# Reading an Interface: A Nanobody Against a Bacterial Mannitol Transport Enzyme

The target was the mannitol-specific phosphotransferase enzyme IIA component from Bacillota, part of the machinery that couples sugar uptake to phosphoryl transfer. The binder was a nanobody of 113 residues.

The site posed a mixed chemical problem. Greasy target residues (F51, I55, I61, I108, L111, A115) lay among charged ones: K47 on one side, and the acids E66, D105 and D109 elsewhere. A binder had to cover the greasy surface without leaving charges badly matched.

Every structure and every ranking here was computed; nothing was measured in the laboratory. Each trial was compared with the reference, the best design so far, and a design that ranked higher replaced it. Try to guess each outcome from the heading.

Target sequence: MSEILKKENIYLNCELEDKEAVIRRIGEIFVKDGYATDQYTRAMLEKEKVFNTAIGSSLAIPHGIESMKDQVLQSGIVVMTFPQGLPWGEQEIVKLVVGIAARGDEHIDILSNIATHCASEEETEKIIRSSRDEIYEFFAGV

Starting nanobody, the first reference: EVQLVESGGGVVQPGGSLRLSCVASRIDYILLTIAWYRQTPGNQRDWLATITLSGRTDYADSVKGRFTVSRDNAKNTVYLQMNSLRPEDTALYYCRDEMLEYWGQGTLVTVSS

A model of the two together, with the target as the first chain:
């Protein structure tokens, strides 16, 4: 079973400027680690055009449009924290970004795990203040 | 696989109310951002309302003030409360998971005198 989250893909206290820069960086990581093709960055950008992936609780979950799911090679996620807040579109500020490249039932499992741990602002704040090891434990068990 | 399942449709008089429900077919799938749409024959599905996991909502102008989207996360259920119903609200109503792009099968609402 491939590892969906590597500890090295947990980035604390990030300083990227906007959501497009974050999405492109996540896409580069997915390519580097063999989770997706270089086309998956475009899949995530296209999804974000038609649907803002901020789901409340200061969390965004950038992922690709379903029509390009064949660009995912293995399921994987990247976690980035932004304790100072990061604009995510016109009206959203996020502090936690979980980029998702996922296939099949693994996609459902990843999303359900996120929903379990990030259902409220309080829960998201706990994650933001957590160590890399604690964040790894939250997400790696899928 | 996951499917969304709507329920609560039916026949109601003008001025009446209905509450629609949306659930996932898999008990282990937690609904995230869910939107409601409706469709009349021969037309596109029209967006009505959206609710995020945290409970933030948005509405189409055509239903603002009459329809309310809500969720009960303990039951993993999203609702559409429809008040002051009019004959033009007659349609097939769908919920959609905006993350995974899943649709429900739809539930029919008929508003007739």
């Amino acid at each position: 079973m491939s590892e969906i989250l590597k500890k090295e893909n947990i980035y604390l206290n990030c300083e990227l400027e906007d959501k497009e820069a974050v999405i492109r960086r996540i896409g580069e990581i997915f390519v580097k680690d063999g989770y997706a093709t270089d086309q998956y960055t475009r899949a995530m950008l296209e999804k974000e055009k038609v649907f803002n992936t901020a789901i409340g609780s200061s969390l965004a979950i950038p992922h690709g449009i379903e029509s390009m799911k064949d660009q995912v090679l293995q399921s994987g996620i990247v976690v980035m924290t932004f304790p100072q807040g990061l604009p995510w579109g016109e009206q959203e500020i996020v502090k936690l970004v979980v980029g998702i490249a996922a296939r099949g039932d693994e996609h459902i499992d990843i999303l359900s795990n996120i929903a379990t741990h990030c259902a409220s602002e309080e829960e998201t704040e706990k994650i933001i203040r957590s160590s890399r090891d604690e964040i790894y434990e939250f997400f790696a068990g899928v | 696989e996951v499917q969304l399942v709507e329920s609560g449709g039916g026949v109601v008089q003008p001025g009446g109310s209905l509450r629609l429900s949306c659930v996932a077919s898999r008990i282990d799938y937690i609904l995230l951002t869910i939107a409601w749409y409706r469709q009349t024959p021969g037309n596109q599905r029209d967006w009505l309302a959206t609710i995020t996991l945290s409970g933030r909502t948005d509405y189409a102008d055509s239903v603002k003030g009459r329809f309310t989207v809500s969720r009960d996360n303990a039951k993993n259920t999203v609702y559409l409360q429809m008040n002051s119903l009019r004959p033009e609200d007659t349609a097939l109503y769908y919920c959609r998971d905006e993350m995974l792009e899943y649709w429900g099968q739809g539930t029919l609402v008929t508003v007739s005198s």

Numbering is sequential along each chain, not an antibody scheme.

## 1. I30W and L32S

Both mutations sat in CDR1: I30W enlarged a greasy side chain, and L32S replaced one with a small polar group. The design ranked far lower, and the reference stayed. In the reference, I30 lay against the target's S112 and A115, while L32 covered L111 and A115. The model gave no reliable placement for the mutant, so its new contacts could not be read. Serine offers little greasy surface for L111, which may have contributed, but the trial did not separate the two mutations.

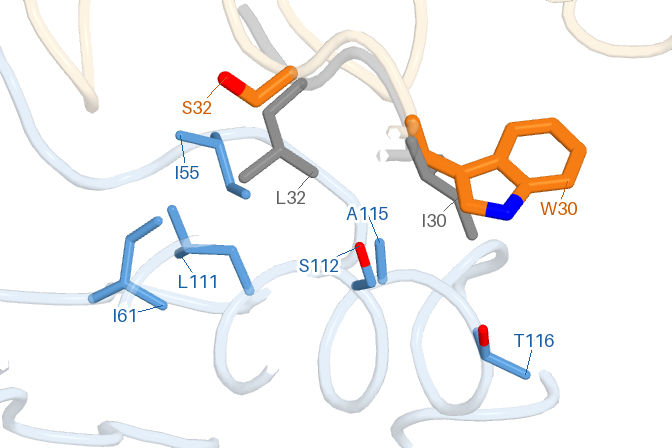
Close-up of I30W and L32S, with old side chains gray, new ones orange, and target residues including L111, S112 and A115 blue. Dashes in these pictures mark polar contacts in a single prediction; the text follows the consensus of the predictions, so the two can differ.

## 2. R26V and Y29N

These CDR1 mutations replaced a positive charge with a greasy side chain and an aromatic ring with a small amide. The design ranked lower, so the reference was kept. R26 had formed a salt bridge with the target's D105 and rested on I108; V26 held no lasting contact. N29 still touched I108, as Y29 had. Losing the charge pair with D105 is a plausible reason for the drop, though Y29N may have shared in it.

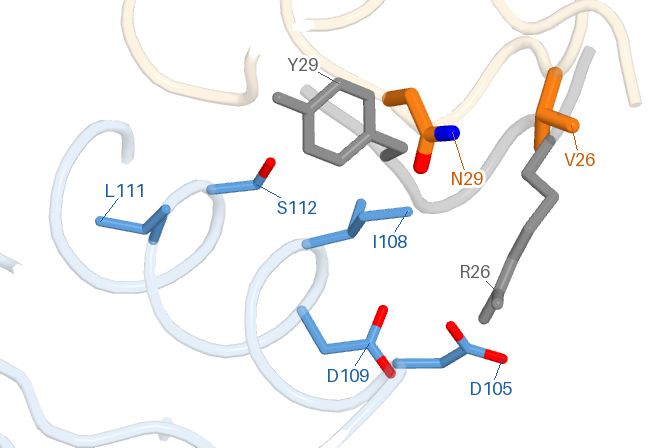
Close-up of R26V and Y29N, with old side chains gray, new ones orange, and target residues including D105, I108 and D109 blue.

## 3. S54F

This CDR2 mutation exchanged a small polar side chain for a large aromatic one. It ranked lower, and the reference did not change. S54 had touched only the target's G56, whereas F54 reached I55, G56, S57, C118 and A119. More contact therefore did not bring a better predicted result. The ring's bulk may have disturbed the fit nearby, since I30 lost its contact with A115.

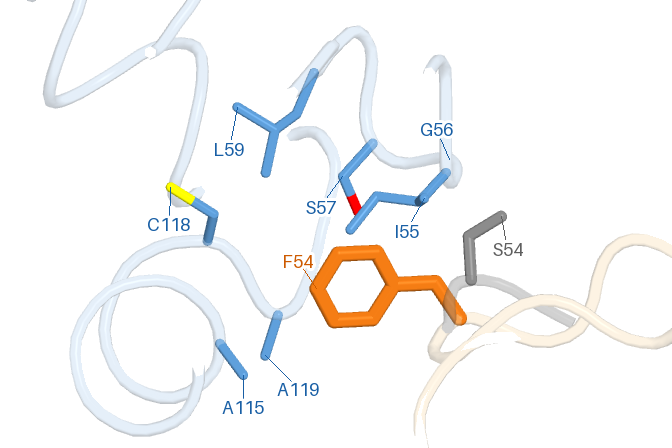
Close-up of S54F, with the old side chain gray, the new one orange, and target residues including I55, G56 and A119 blue.

## 4. Y29G and L53G

Here two side chains were removed, one in CDR1 and one in CDR2. The design ranked far lower, leaving the reference in place. Y29 had rested on the target's I108, and L53 had covered A115 while its backbone hydrogen-bonded to the backbone of I55. The mutant's placement was too uncertain for its contacts to be trusted. Glycine has no side chain with which to cover a greasy surface, a likely handicap at both positions, but their shares remained unknown.

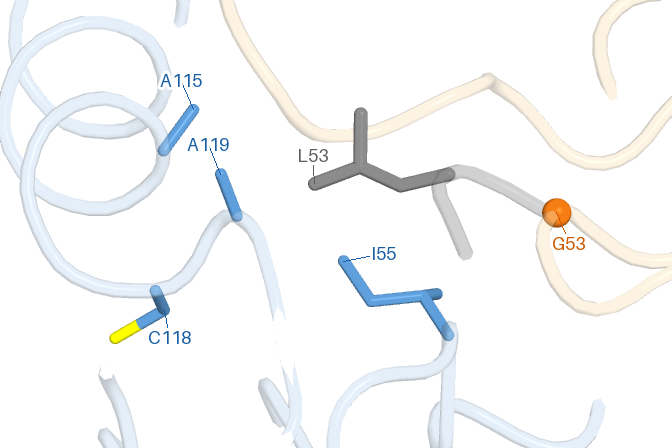
Close-up of L53G, with the old side chain gray, the new one orange where present, and the target's I55, A115, C118 and A119 blue.

## 5. Y29W and T52G

Y29W kept an aromatic side chain in CDR1 but made it larger; T52G stripped a side chain from CDR2. The pair ranked far lower and was not carried forward. Before the change, Y29 touched the target's I108 and T52 touched I55. Again the model settled on no dependable arrangement. Loss of the T52 side chain would remove its cover over I55, but the larger ring at 29 could equally have mattered.

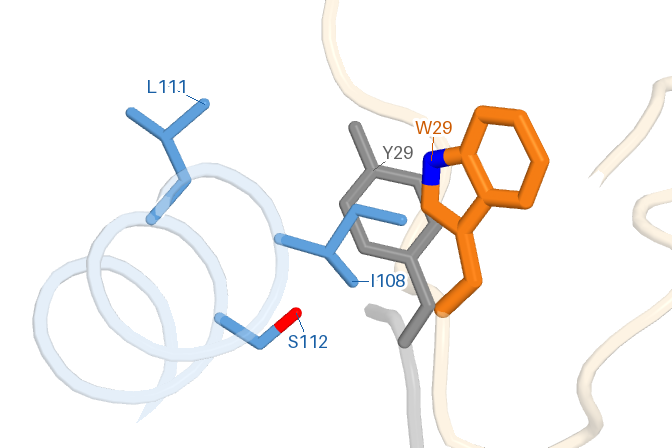
Close-up of Y29W, with the old side chain gray, the new one orange, and the target's I108, L111 and S112 blue.

## 6. T33K

This single CDR1 mutation replaced a short polar side chain with a long, positively charged one. It ranked higher and became the new reference. T33 had merely rested on the target's F51. The side chain of K33 instead hydrogen-bonded to the backbone of N52 and A54, and binder residue E101 gained contact with F51. The likely reason is lysine's reach and polarity, which let it engage exposed backbone groups that threonine had left alone.

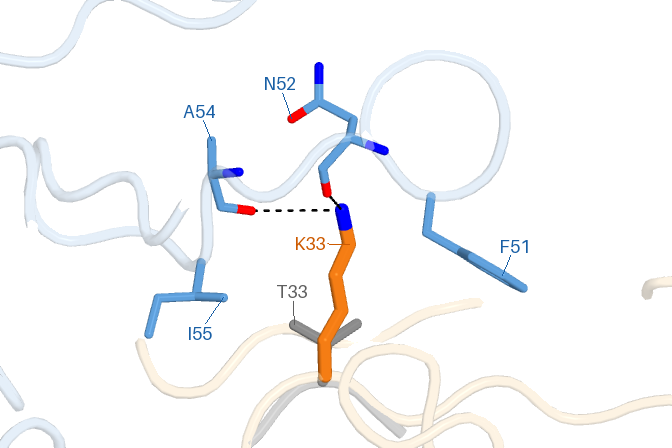
Close-up of T33K, with the old side chain gray, the new one orange, and the target's F51, N52, A54 and I55 blue.

## 7. E101M

In CDR3, a negatively charged side chain gave way to a greasy one of similar length. The design ranked far lower, and the T33K design remained the reference. E101 had formed a salt bridge with the target's K47, hydrogen-bonded through its side chain to the backbone of E66, and lain against F51 and E66. M101 kept contact with K47 and F51 only. Methionine carries no charge to pair with K47, which probably explains much of the fall.

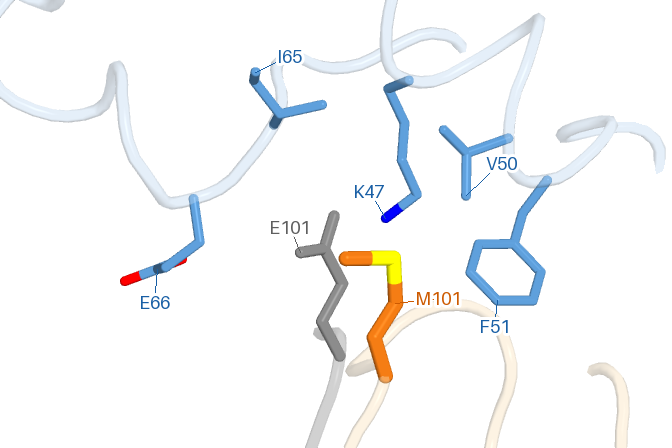
Close-up of E101M, with the old side chain gray, the new one orange, and target residues including K47, F51 and E66 blue.

## 8. I30K and R56D

I30K brought a positive charge into CDR1, while R56D reversed the charge at a CDR2 position. Together they ranked higher, and the design became the new reference. K30 still rested on the target's A115, just as I30 had. R56 had formed a salt bridge with E92, but D56 made only marginal contact with G56. Elsewhere, L53 gained contact with I55. These contacts did not explain the improvement, and neither mutation could be credited alone.

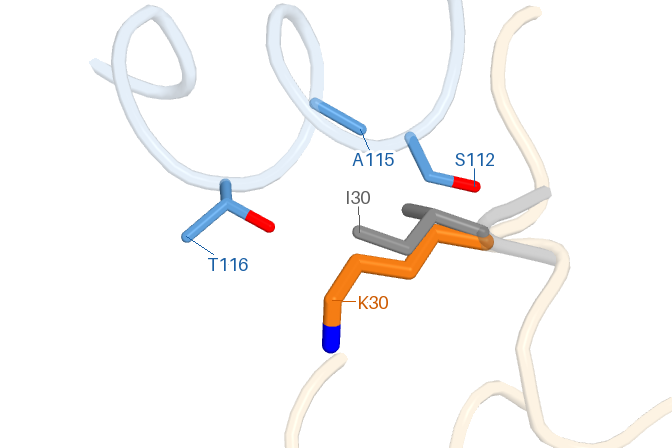
Close-up of I30K, with the old side chain gray, the new one orange, and the target's S112, A115 and T116 blue.

## 9. D56R

This mutation put arginine back at position 56 while leaving K30 in place. It ranked lower, so D56 stayed in the reference. R56 regained its salt bridge with the target's E92, and binder R26 was now paired with D109. Against that, S54 lost a side-chain hydrogen bond to the backbone of S57. On contacts alone, arginine might have looked preferable, so the preference for aspartate went unexplained. The trial did isolate position 56: with K30 present, aspartate was predicted to serve better.

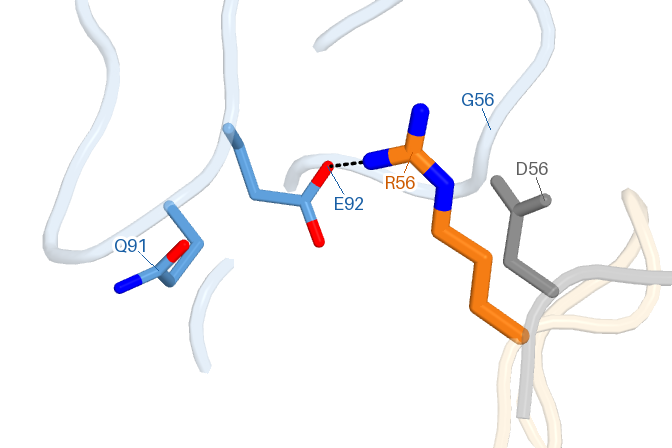
Close-up of D56R, with the old side chain gray, the new one orange, and the target's G56, Q91 and E92 blue.

## 10. E101L

Position 101 now received leucine, greasy and branched. The design ranked far lower, and the reference held. The salt bridge with the target's K47 disappeared, as did the side-chain hydrogen bond to the backbone of E66; L101 touched only F51. Contacts from L53 to I55 and from M99 to T53 were also lost. As with methionine, the missing negative charge is the simplest explanation.

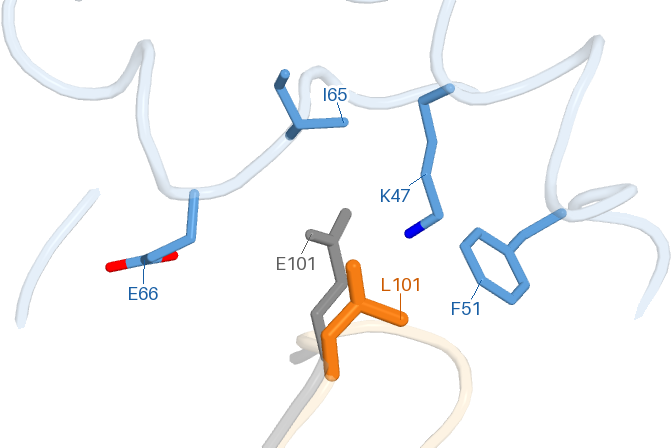
Close-up of E101L, with the old side chain gray, the new one orange, and the target's K47, F51, I65 and E66 blue.

## 11. Y29F and L32Y

Y29F removed only a hydroxyl group, whereas L32Y exchanged a greasy side chain for a larger aromatic one, both in CDR1. The pair ranked far lower, and the reference was unchanged. Y29 had covered the target's I108 and L111, and L32 had covered L111 and A115. No trustworthy mutant arrangement emerged. Tyrosine may have been too bulky where leucine had fitted, but the contribution of Y29F was not isolated.

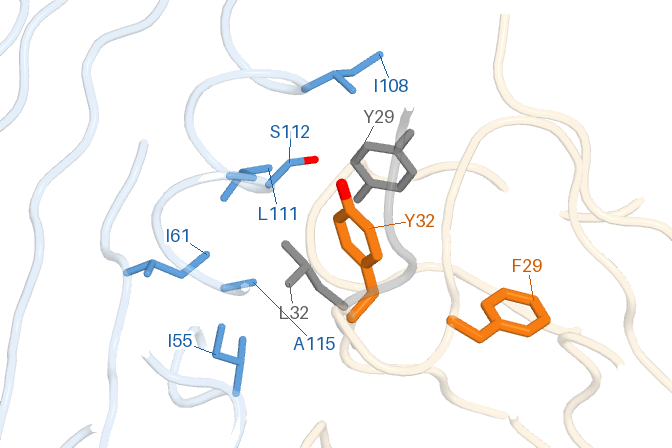
Close-up of Y29F and L32Y, with old side chains gray, new ones orange, and target residues including I108, L111 and A115 blue.

## 12. T52N and L53Y

Two neighboring CDR2 residues changed: T52N swapped one polar side chain for another, and L53Y replaced a greasy chain with an aromatic one. The design ranked higher and became the new reference. N52 still touched the target's I55. Y53 kept the backbone hydrogen bond to I55 and lay against I55, A115 and A119, exactly as L53 had. The broader aromatic surface might have suited this patch, but the unchanged contacts did not prove it, and the mutations were not separated.

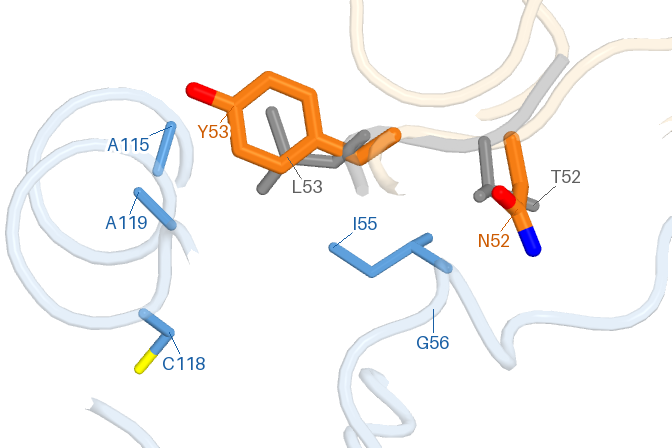
Close-up of T52N and L53Y, with old side chains gray, new ones orange, and target residues including I55, A115 and A119 blue.

## 13. Y53A

This mutation cut the CDR2 tyrosine back to a single methyl group. It ranked far lower, and Y53 was retained. A53 preserved the backbone hydrogen bond to the target's I55 but lost the side-chain cover over I55, A115 and A119. New polar contacts appeared elsewhere: R26 paired with D109, and S54 hydrogen-bonded to S57. They did not rescue the prediction. Alanine was probably too small to cover the greasy patch.

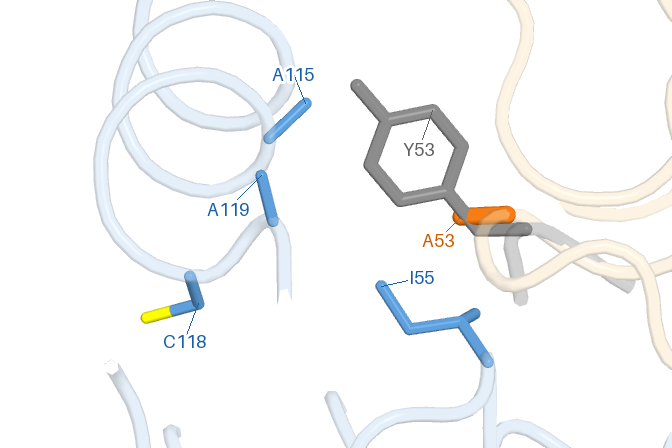
Close-up of Y53A, with the old side chain gray, the new one orange, and the target's I55, A115, C118 and A119 blue.

## 14. N52M and E101F

N52M made a CDR2 residue greasy, and E101F put an aromatic ring in place of the CDR3 acid. The pair ranked far lower, so the reference stood. N52 had touched the target's I55; E101 had held K47 by a salt bridge and the backbone of E66 by a side-chain hydrogen bond. The mutant's placement was unresolved. Phenylalanine cannot supply the charge that pairs with K47, a probable factor, although N52M could also have done harm.

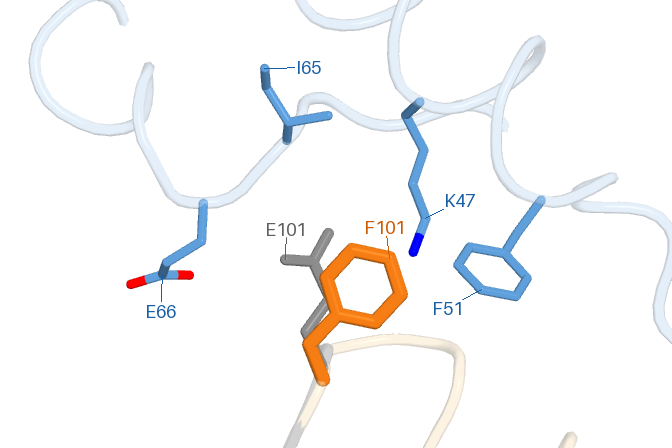
Close-up of E101F, with the old side chain gray, the new one orange, and the target's K47, F51, I65 and E66 blue.

## 15. R26E and Y29R

In CDR1, R26E reversed a charge and Y29R replaced an aromatic ring with a positive side chain. The design ranked far lower and was set aside. R26 had paired with the target's D105 and rested on I108, while E26 kept no stable contact. R29 still touched I108. A negative charge near D105 and D109 would be expected to meet repulsion, a reasonable explanation that still leaves the effect of Y29R open.

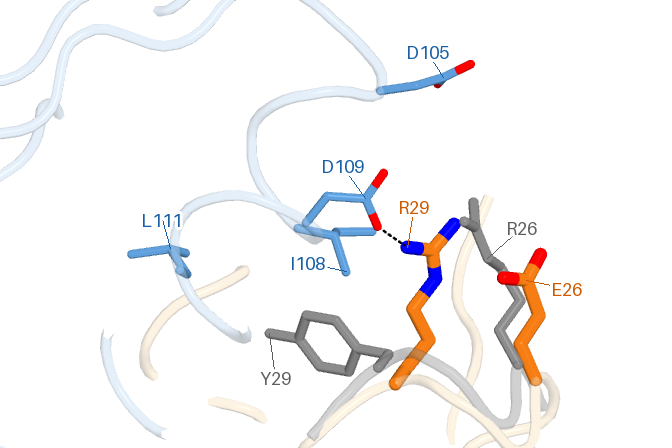
Close-up of R26E and Y29R, with old side chains gray, new ones orange, and the target's D105, I108, D109 and L111 blue.

## 16. E98M

This CDR3 mutation exchanged an acid for a greasy side chain. It ranked level with the reference, which was therefore kept. M98 preserved both contacts of E98: a hydrogen bond from its backbone to the target's K47, and side-chain contact with F51. Because the hydrogen bond came from the backbone, it did not depend on the acid, which may be why the swap made so little difference.

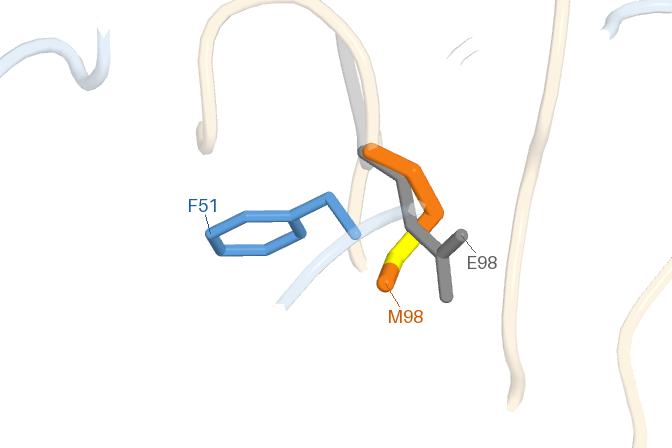
Close-up of E98M, with the old side chain gray, the new one orange, and the target's F51 blue.

## The final design

The best design overall was the reference set in trial 12. It carried I30K, T33K, T52N, L53Y and R56D, and it ranked far higher than the starting nanobody.

Final nanobody: EVQLVESGGGVVQPGGSLRLSCVASRIDYKLLKIAWYRQTPGNQRDWLATINYSGDTDYADSVKGRFTVSRDNAKNTVYLQMNSLRPEDTALYYCRDEMLEYWGQGTLVTVSS

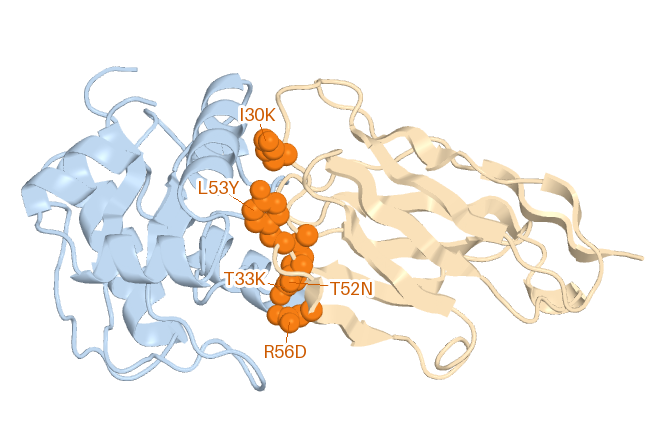
The whole final complex, with the target pale blue, the binder pale orange, and the side chains that differ from the start shown as orange spheres.

## What this target wants from a binder

The predictions favor an acid at binder position 101, facing the target's K47. Methionine and leucine each ranked far lower there on their own, and phenylalanine did so alongside another mutation. At position 33 they favor lysine, whose side chain can reach the backbone of N52 and A54.

Position 53 calls for a side chain large enough to cover I55, A115 and A119. Tyrosine served well and alanine poorly, but tyrosine's advantage over leucine was never tested apart from T52N. Next to it, position 54 favored small serine over bulky phenylalanine, despite the extra contacts.

The evidence in CDR1 is less direct. Arginine at 26 suits the acidic D105, and both designs that lost it ranked lower, but Y29 changed each time. Keeping Y29 and L32 is prudent, since every design that altered either one ranked lower, always with a second mutation present. Lysine at 30 arrived together with R56D, so its own value is unknown.

Aspartate was favored over arginine at 56 for reasons the contacts do not reveal, and position 98 tolerated either an acid or methionine. M99 and L100 cover greasy target residues, including I61 and L111, but were never varied.

Overall, the predictions favor matching K47 and D105 with opposite charges and covering the greasy patch around I55 and A115. They advise against trading the acid at 101 for greasy bulk, shrinking the side chain at 53, or assuming that more contacts make a better design.